# Designing a nanobody against HycI

The target is the bacterial hydrogenase maturation peptidase HycI: MPNLKTELKKKLKDATRIAVLGVGSELRCDDVAGLLVAENLKKQLEKRKNPKAKIFIGYTAPENLSGEIIKYKPTHIIIIDSADAGKKAGSIMLINYEEIGGISFSTHKLPLKMMVDYLLQSLKTGIVMIGIQPKTLKFGECISKEVKKSIDQITKTILEII

The starting nanobody, numbered sequentially along its chain: QVQLVESGGGVVQAGGSLRLSCAASGSLFKFGVMAWYRQAPGNVRRLVAAITINGDDTNYEDSVRGRFTISRDNAENTVSLQMNSLKPEDTAIYYCNVRQYDPAKHEFVHSWGQGTQVTVSS

Predicted complex (target, then binder):
Amino acid sequence: MPNLKTELKKKLKDATRIAVLGVGSELRCDDVAGLLVAENLKKQLEKRKNPKAKIFIGYTAPENLSGEIIKYKPTHIIIIDSADAGKKAGSIMLINYEEIGGISFSTHKLPLKMMVDYLLQSLKTGIVMIGIQPKTLKFGECISKEVKKSIDQITKTILEII
Amino acid sequence: QVQLVESGGGVVQAGGSLRLSCAASGSLFKFGVMAWYRQAPGNVRRLVAAITINGDDTNYEDSVRGRFTISRDNAENTVSLQMNSLKPEDTAIYYCNVRQYDPAKHEFVHSWGQGTQVTVSS
Repeated sequence: MPNLKTELKKKLKDATRIAVLGVGSELRCDDVAGLLVAENLKKQLEKRKNPKAKIFIGYTAPENLSGEIIKYKPTHIIIIDSADAGKKAGSIMLINYEEIGGISFSTHKLPLKMMVDYLLQSLKTGIVMIGIQPKTLKFGECISKEVKKSIDQITKTILEII
Repeated sequence: QVQLVESGGGVVQAGGSLRLSCAASGSLFKFGVMAWYRQAPGNVRRLVAAITINGDDTNYEDSVRGRFTISRDNAENTVSLQMNSLKPEDTAIYYCNVRQYDPAKHEFVHSWGQGTQVTVSS
């Protein structure tokens, strides 16, 4: 696996206002992963005086926050979601725009690609997509240990950059 | 800590309806799940219905699907369970539950109400 911090730094070059958008469902095991990263970041950012990032929690319909994100005028948007790309459980992926159509995400109403297209049409912004390969998406409150480790790693990495 | 108070239980004839309500007090719920569980005599407590705090996802036990509706009022910090077409098999103590994620412990923590009795007579 490439060094997540190094790759994120490249994608966030020149970032001055970062929107972090967590996507997922609290009812479906590992599908909560993006929400937990966002919540952990939000708690840590409350301790900082001048954060260059704002946290948005989109659940399964992140398009509902498009207006608020656009008003924030981010230079970069980080989207964090469970992404089923057939990889090993807990795998962390930096997903290119061209790859979005071939991957299953947590959104229930609008495909994630359509929201991304709308944001790119409305903002001069860079979009960085982080996917976490789930072990299970069954109804329940379980979080696999592989995904727990990935939640911690992504949270720490983002905090070091922002 | 969150405190939960249920109301709306009672005795009703089969085919009737009841609306349960649960008021939450304490720290604001920004991230979590609110749910109703029930426990019939001699049985374990089982999930009836769950709704995310944001209201974007729900789930129901198969035996109540189509008859019960869980809903949430964010302004009042309440969760309700509308129970229609009640059957004697629905007789149980109904418990309100809130599940919140604790980022420091990396685990979910549950809060429970004291329960409200629902009795459905033939």

Every structure here is a computer model, and every effect on binding is predicted from such models rather than measured.

## CDR3 and CDR2 at the target's loops

What does R99I do in the binder's CDR3, where arginine forms a salt bridge with target E141 and a hydrogen bond to the backbone of target E26?

Prediction: The candidate ranks lower than the starting design and yields no reliable pose. Isoleucine can make neither polar interaction, which probably accounts for the drop.

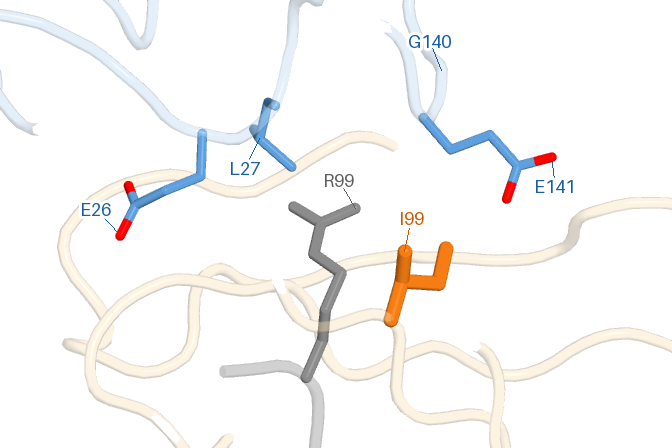
R99I near target E26 and E141, with the old side chain in gray, the new one in orange and target residues in blue. Each close-up shows one of several predicted models, with close polar atoms joined by dashes; some don't hold up in repeat predictions, and the text doesn't count them.

In CDR2, binder N54 rests against target Y59. How does the shorter side chain of N54S fare?

Prediction: It scores above the starting design, and S54 is carried forward. Serine rests against the same tyrosine, so the contacts do not explain the gain.

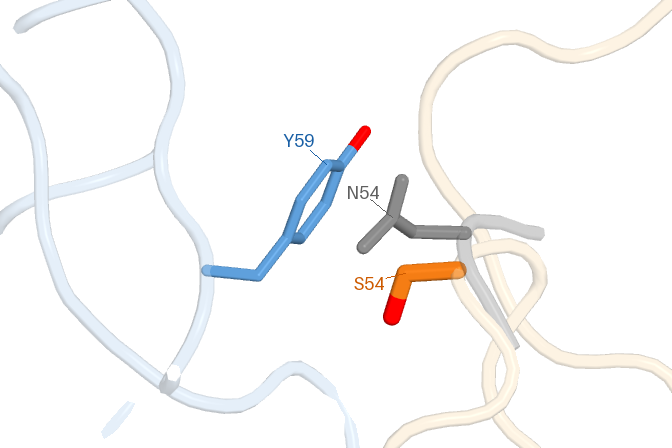
N54S beside target Y59.

Binder H110, in CDR3, hydrogen-bonds to target E141. What happens with H110N?

Prediction: The mutation is computed to be highly favorable and is kept. N110 itself has no lasting contact with the target. Elsewhere, binder K30 gains a salt bridge with target E39, binder V33 reaches target F139, and binder D56 no longer sits near the like charge of target E26, though some other contacts disappear. The benefit may come indirectly, from a shift in how the nanobody sits.

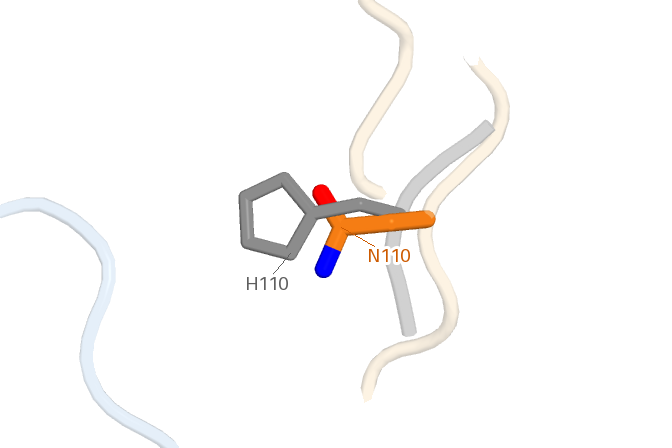
H110N, with the old binder laid onto the new pose and no target residue close enough to draw.

Binder R99 now lies against target G140 and hydrogen-bonds to the backbone of target E141. How does R99K, which preserves the positive charge, compare?

Prediction: It ranks far lower than the best design so far. Lysine only grazes E141, and binder K30 and F108 lose their packing against target E39 and V32. Arginine's longer reach and broad hydrogen-bonding tip may matter beyond its charge.

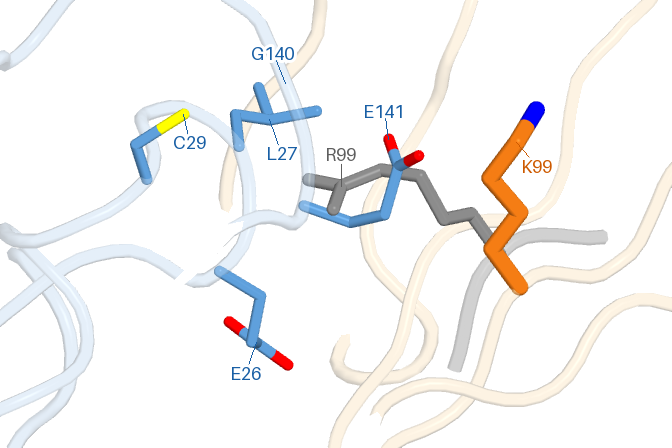
R99K near target E26, G140 and E141.

## Around target L36 and F139

Binder Y101, in CDR3, packs against target L36, in a helix, and I143, in a loop. What comes of enlarging its ring with Y101W?

Prediction: The candidate is inferior by the score. Tryptophan keeps those partners and reaches target K148, but binder R99 leaves target G140 and binder F108 leaves target V32. The larger ring may unsettle its CDR3 neighbors.

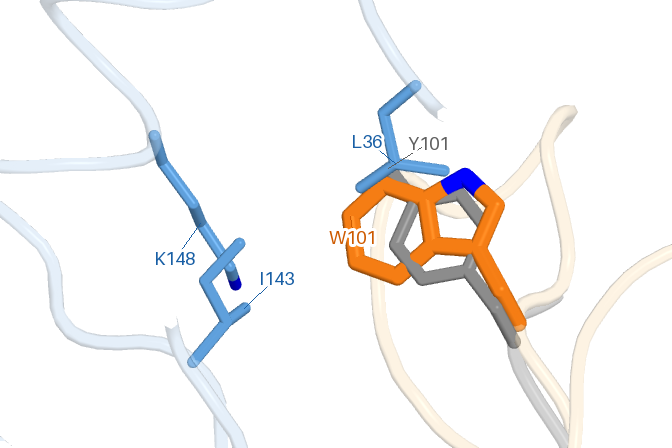
Y101W among target L36, I143 and K148.

Binder A50, in CDR2, touches target F139. What is the effect of adding hydrophobic bulk with A50I?

Prediction: This is computed to be very unfavorable. Isoleucine meets target L27 instead, and binder V33 also loses F139, while binder N59 picks it up. A branched side chain probably crowds a spot that alanine fits.

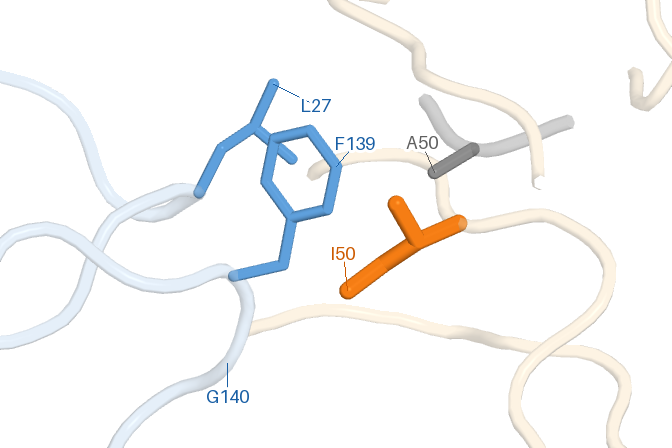
A50I near target L27, F139 and G140.

Binder N59, also in CDR2, only brushes target L27. How does N59D, similar in shape but negatively charged, perform?

Prediction: It ranks higher, and D59 joins S54 and N110 in the best design so far. Aspartate forms a salt bridge with target R28 and packs against target F139. Binder R99 regains its salt bridge with target E141, while binder K30 loses its own with target E39. Pairing an acid with R28 is the likeliest source of the gain.

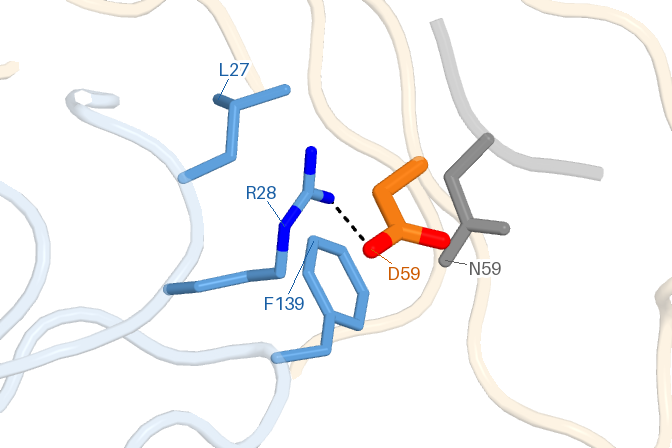
N59D near target L27, R28 and F139.

## CDR3 at the helix and target E141

Binder Y101 now lies along target L36, E39 and N40, with a hydrogen bond to N40. What follows from Y101I?

Prediction: The candidate scores far below the best design so far. Isoleucine touches target V32 and L36 but gives up E39 and N40, and binder D59 loses target F139. This partly polar stretch of helix seems to suit tyrosine, which offers both a flat ring and a hydroxyl.

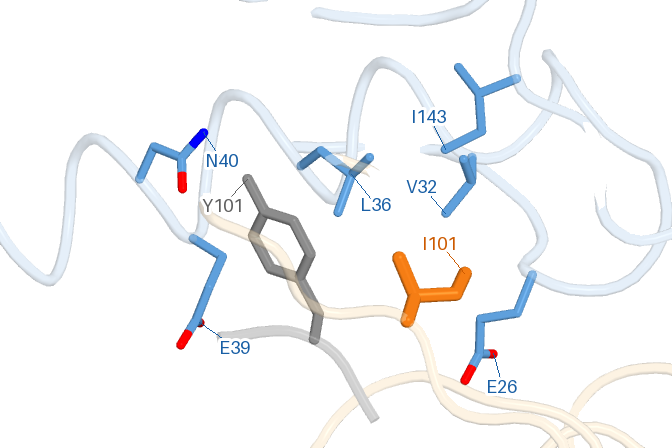
Y101I near target V32, L36, E39 and N40.

With D59 in place, binder R99 packs against target E141, forms a salt bridge with it and hydrogen-bonds to its backbone. How does R99K do in this setting?

Prediction: It is far inferior by the score. Lysine retains the packing and the salt bridge but not the backbone hydrogen bond. Arginine's guanidinium group can bond in several directions at once, which may be its advantage.

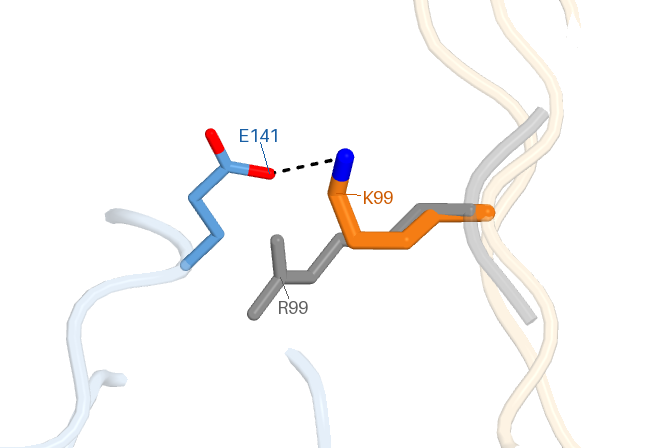
R99K beside target E141.

What if Y101E puts an acid where the binder's tyrosine meets target L36, E39 and N40?

Prediction: The candidate ranks much lower, and its placement on the target is uncertain. Glutamate would plausibly cover L36 poorly and be repelled by E39.

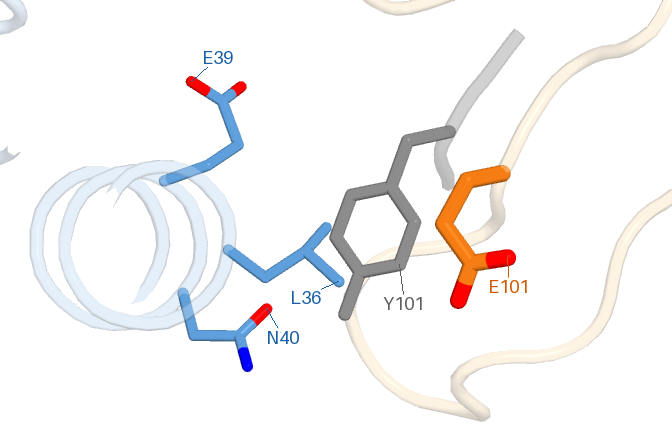
Y101E near target L36, E39 and N40.

## Around target E26 and the hydrophobic contacts

In CDR1, binder V33 sits against target E26 and L27. What does trimming it with V33A do?

Prediction: The mutation is computed to be unfavorable. Alanine makes only a glancing contact with L27, and binder F31 loses target V32. A single methyl group is probably too little to fill this space.

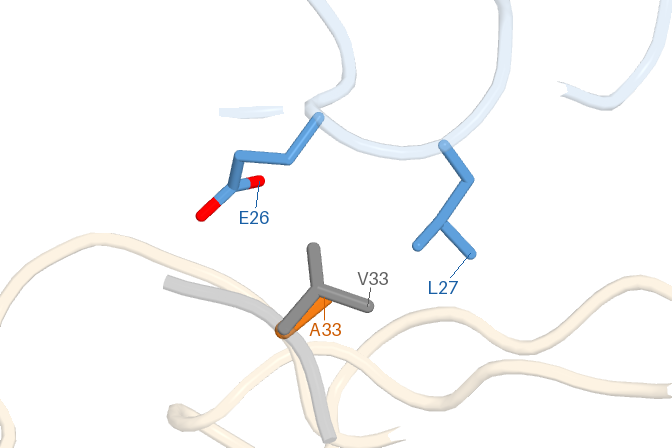
V33A beside target E26 and L27.

Next door, binder G32 makes just a faint contact with target E26. How does G32S, which gives it a side chain, turn out?

Prediction: It scores below the best design so far. Serine finds no consistent partner, and binder D57 loses its salt bridge with target R28. Binder F31 also trades target V32 for I57. Glycine may allow a backbone shape that serine disturbs.

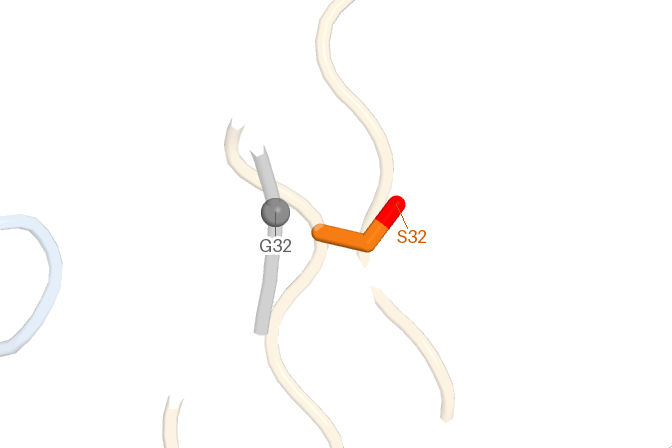
G32S, with no target residue close enough to draw.

Binder R99 holds target E141 through packing, a salt bridge and a backbone hydrogen bond. What results when R99F puts an aromatic ring there?

Prediction: The candidate ranks far lower. Phenylalanine still packs against E141 but cannot make the polar bonds, and binder F31 comes away from target E26, V32 and L36. Bulk alone apparently cannot replace arginine beside this acid.

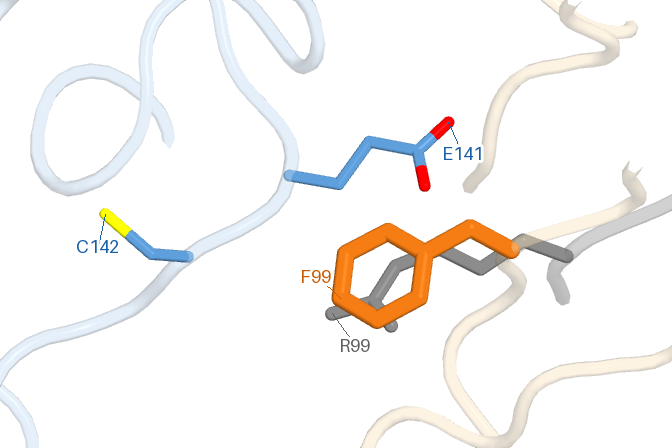
R99F near target E141 and C142.

Binder F108, in CDR3, covers target L36 and I143. How does F108I, another hydrophobic side chain, compare?

Prediction: The swap is computed to be strongly unfavorable. Isoleucine keeps I143 but loses L36. Binder F31 and Y101 also part from target E39, and binder D57 loses its salt bridge with target R28. The ring's span is probably needed to reach the helix.

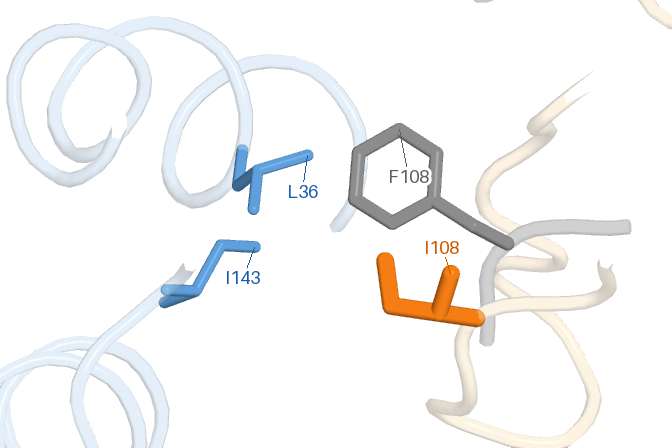
F108I near target L36 and I143.

In CDR2, binder T52 nestles against target E26 and L27. What does the larger side chain of T52Y bring?

Prediction: The candidate falls far below the best design so far, with no dependable pose. There are no new contacts to interpret, but tyrosine may be too big to fit against this loop.

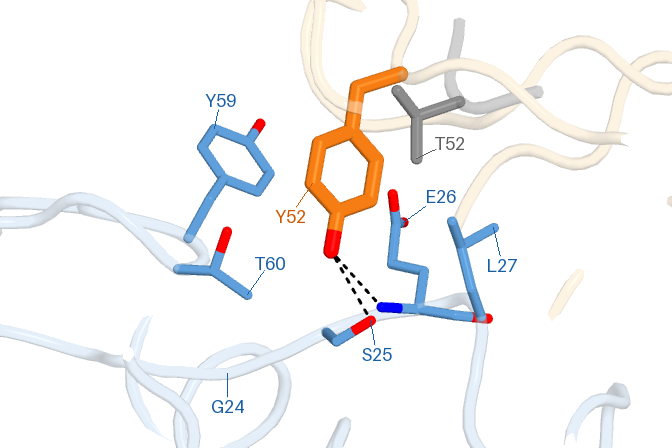
T52Y near target S25, E26, L27 and Y59.

What about V33I, which adds one carbon to the binder's valine where it meets target E26 and L27?

Prediction: It is much inferior by the score. Isoleucine touches the same residues, while binder F31 loses target V32, so the contacts explain little of so large a drop. Since alanine also ranks lower, the site appears closely matched to valine's size.

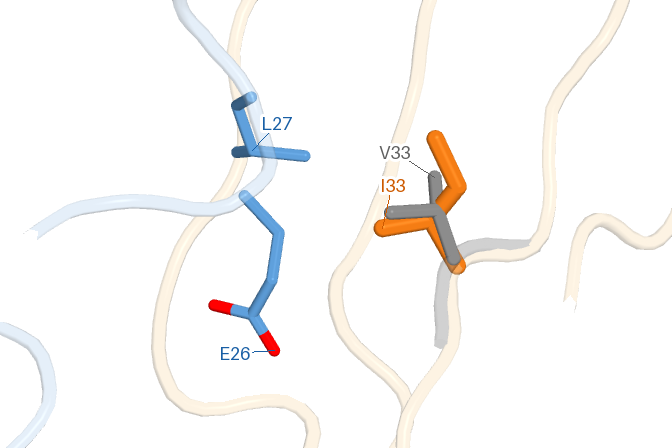
V33I beside target E26 and L27.

Binder S54 has by now no regular contact with the target. What happens when S54R places a long, positive side chain at this CDR2 position?

Prediction: The candidate ranks higher and becomes the best design so far. Arginine forms a salt bridge with target E26 and lies against target Y59, although binder T52 no longer packs on E26. Reaching both an acid and an aromatic ring, natural partners for arginine, likely explains the gain.

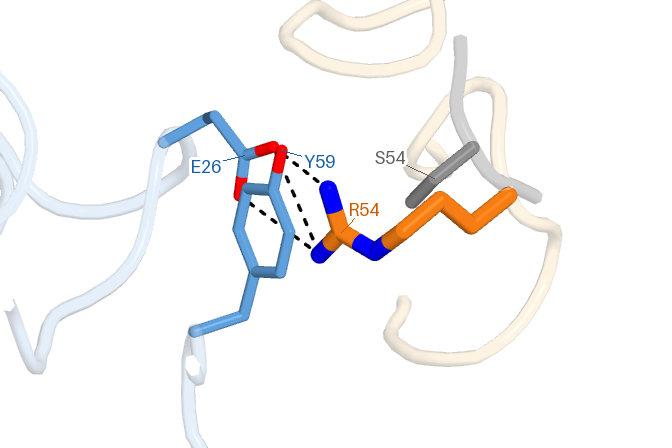
S54R near target E26 and Y59.

With R54 present, binder R99 still packs against target E141 and forms a salt bridge with it. Where does R99K rank now?

Prediction: It scores below the best design so far, so R99 stays. Lysine makes the same kinds of contact, which leaves the difference unexplained, though the preference for arginine agrees with the earlier candidates.

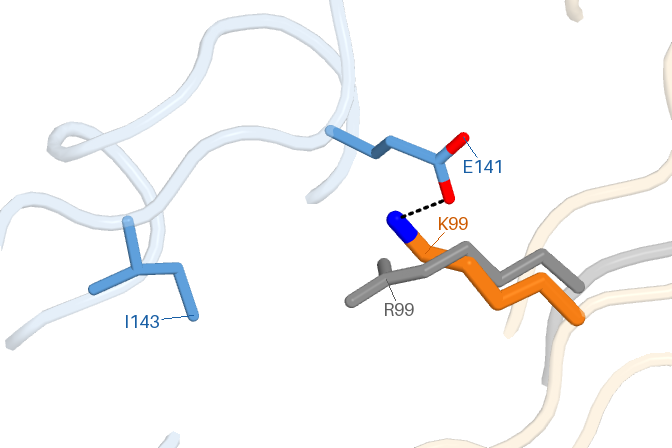
R99K near target E141 and I143.

## The whole interface

The best design overall carries N54R/N59D/H110N. It ranks far higher than the starting nanobody, and its interface is predicted with confidence.

Its sequence: QVQLVESGGGVVQAGGSLRLSCAASGSLFKFGVMAWYRQAPGNVRRLVAAITIRGDDTDYEDSVRGRFTISRDNAENTVSLQMNSLKPEDTAIYYCNVRQYDPAKHEFVNSWGQGTQVTVSS

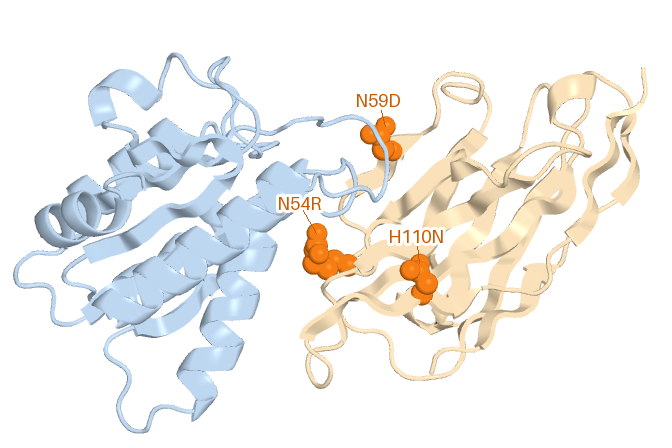
The final complex, with the target in pale blue, the binder in pale orange and the side chains that differ from the start as orange spheres.

The predictions favor a binder that complements the charges on HycI's loops: arginine at binder position 54 for target E26, aspartates at 57 and 59 for target R28, and arginine at 99 for target E141. At binder position 110 they strongly prefer asparagine to histidine, apparently for indirect reasons.

Aromatic rings carry the modelled contact with the helix around target L36, through binder F31, Y101 and F108. F31 is never mutated, but every replacement tried for the other two ranks lower. Near target E26, L27 and F139, the predictions favor the compact binder residues G32, V33, A50 and T52, with framework L47 also resting on F139.

They argue against adding bulk at those compact positions, shrinking binder V33, placing an acid at binder position 101 beside target E39, or replacing binder R99, even with lysine.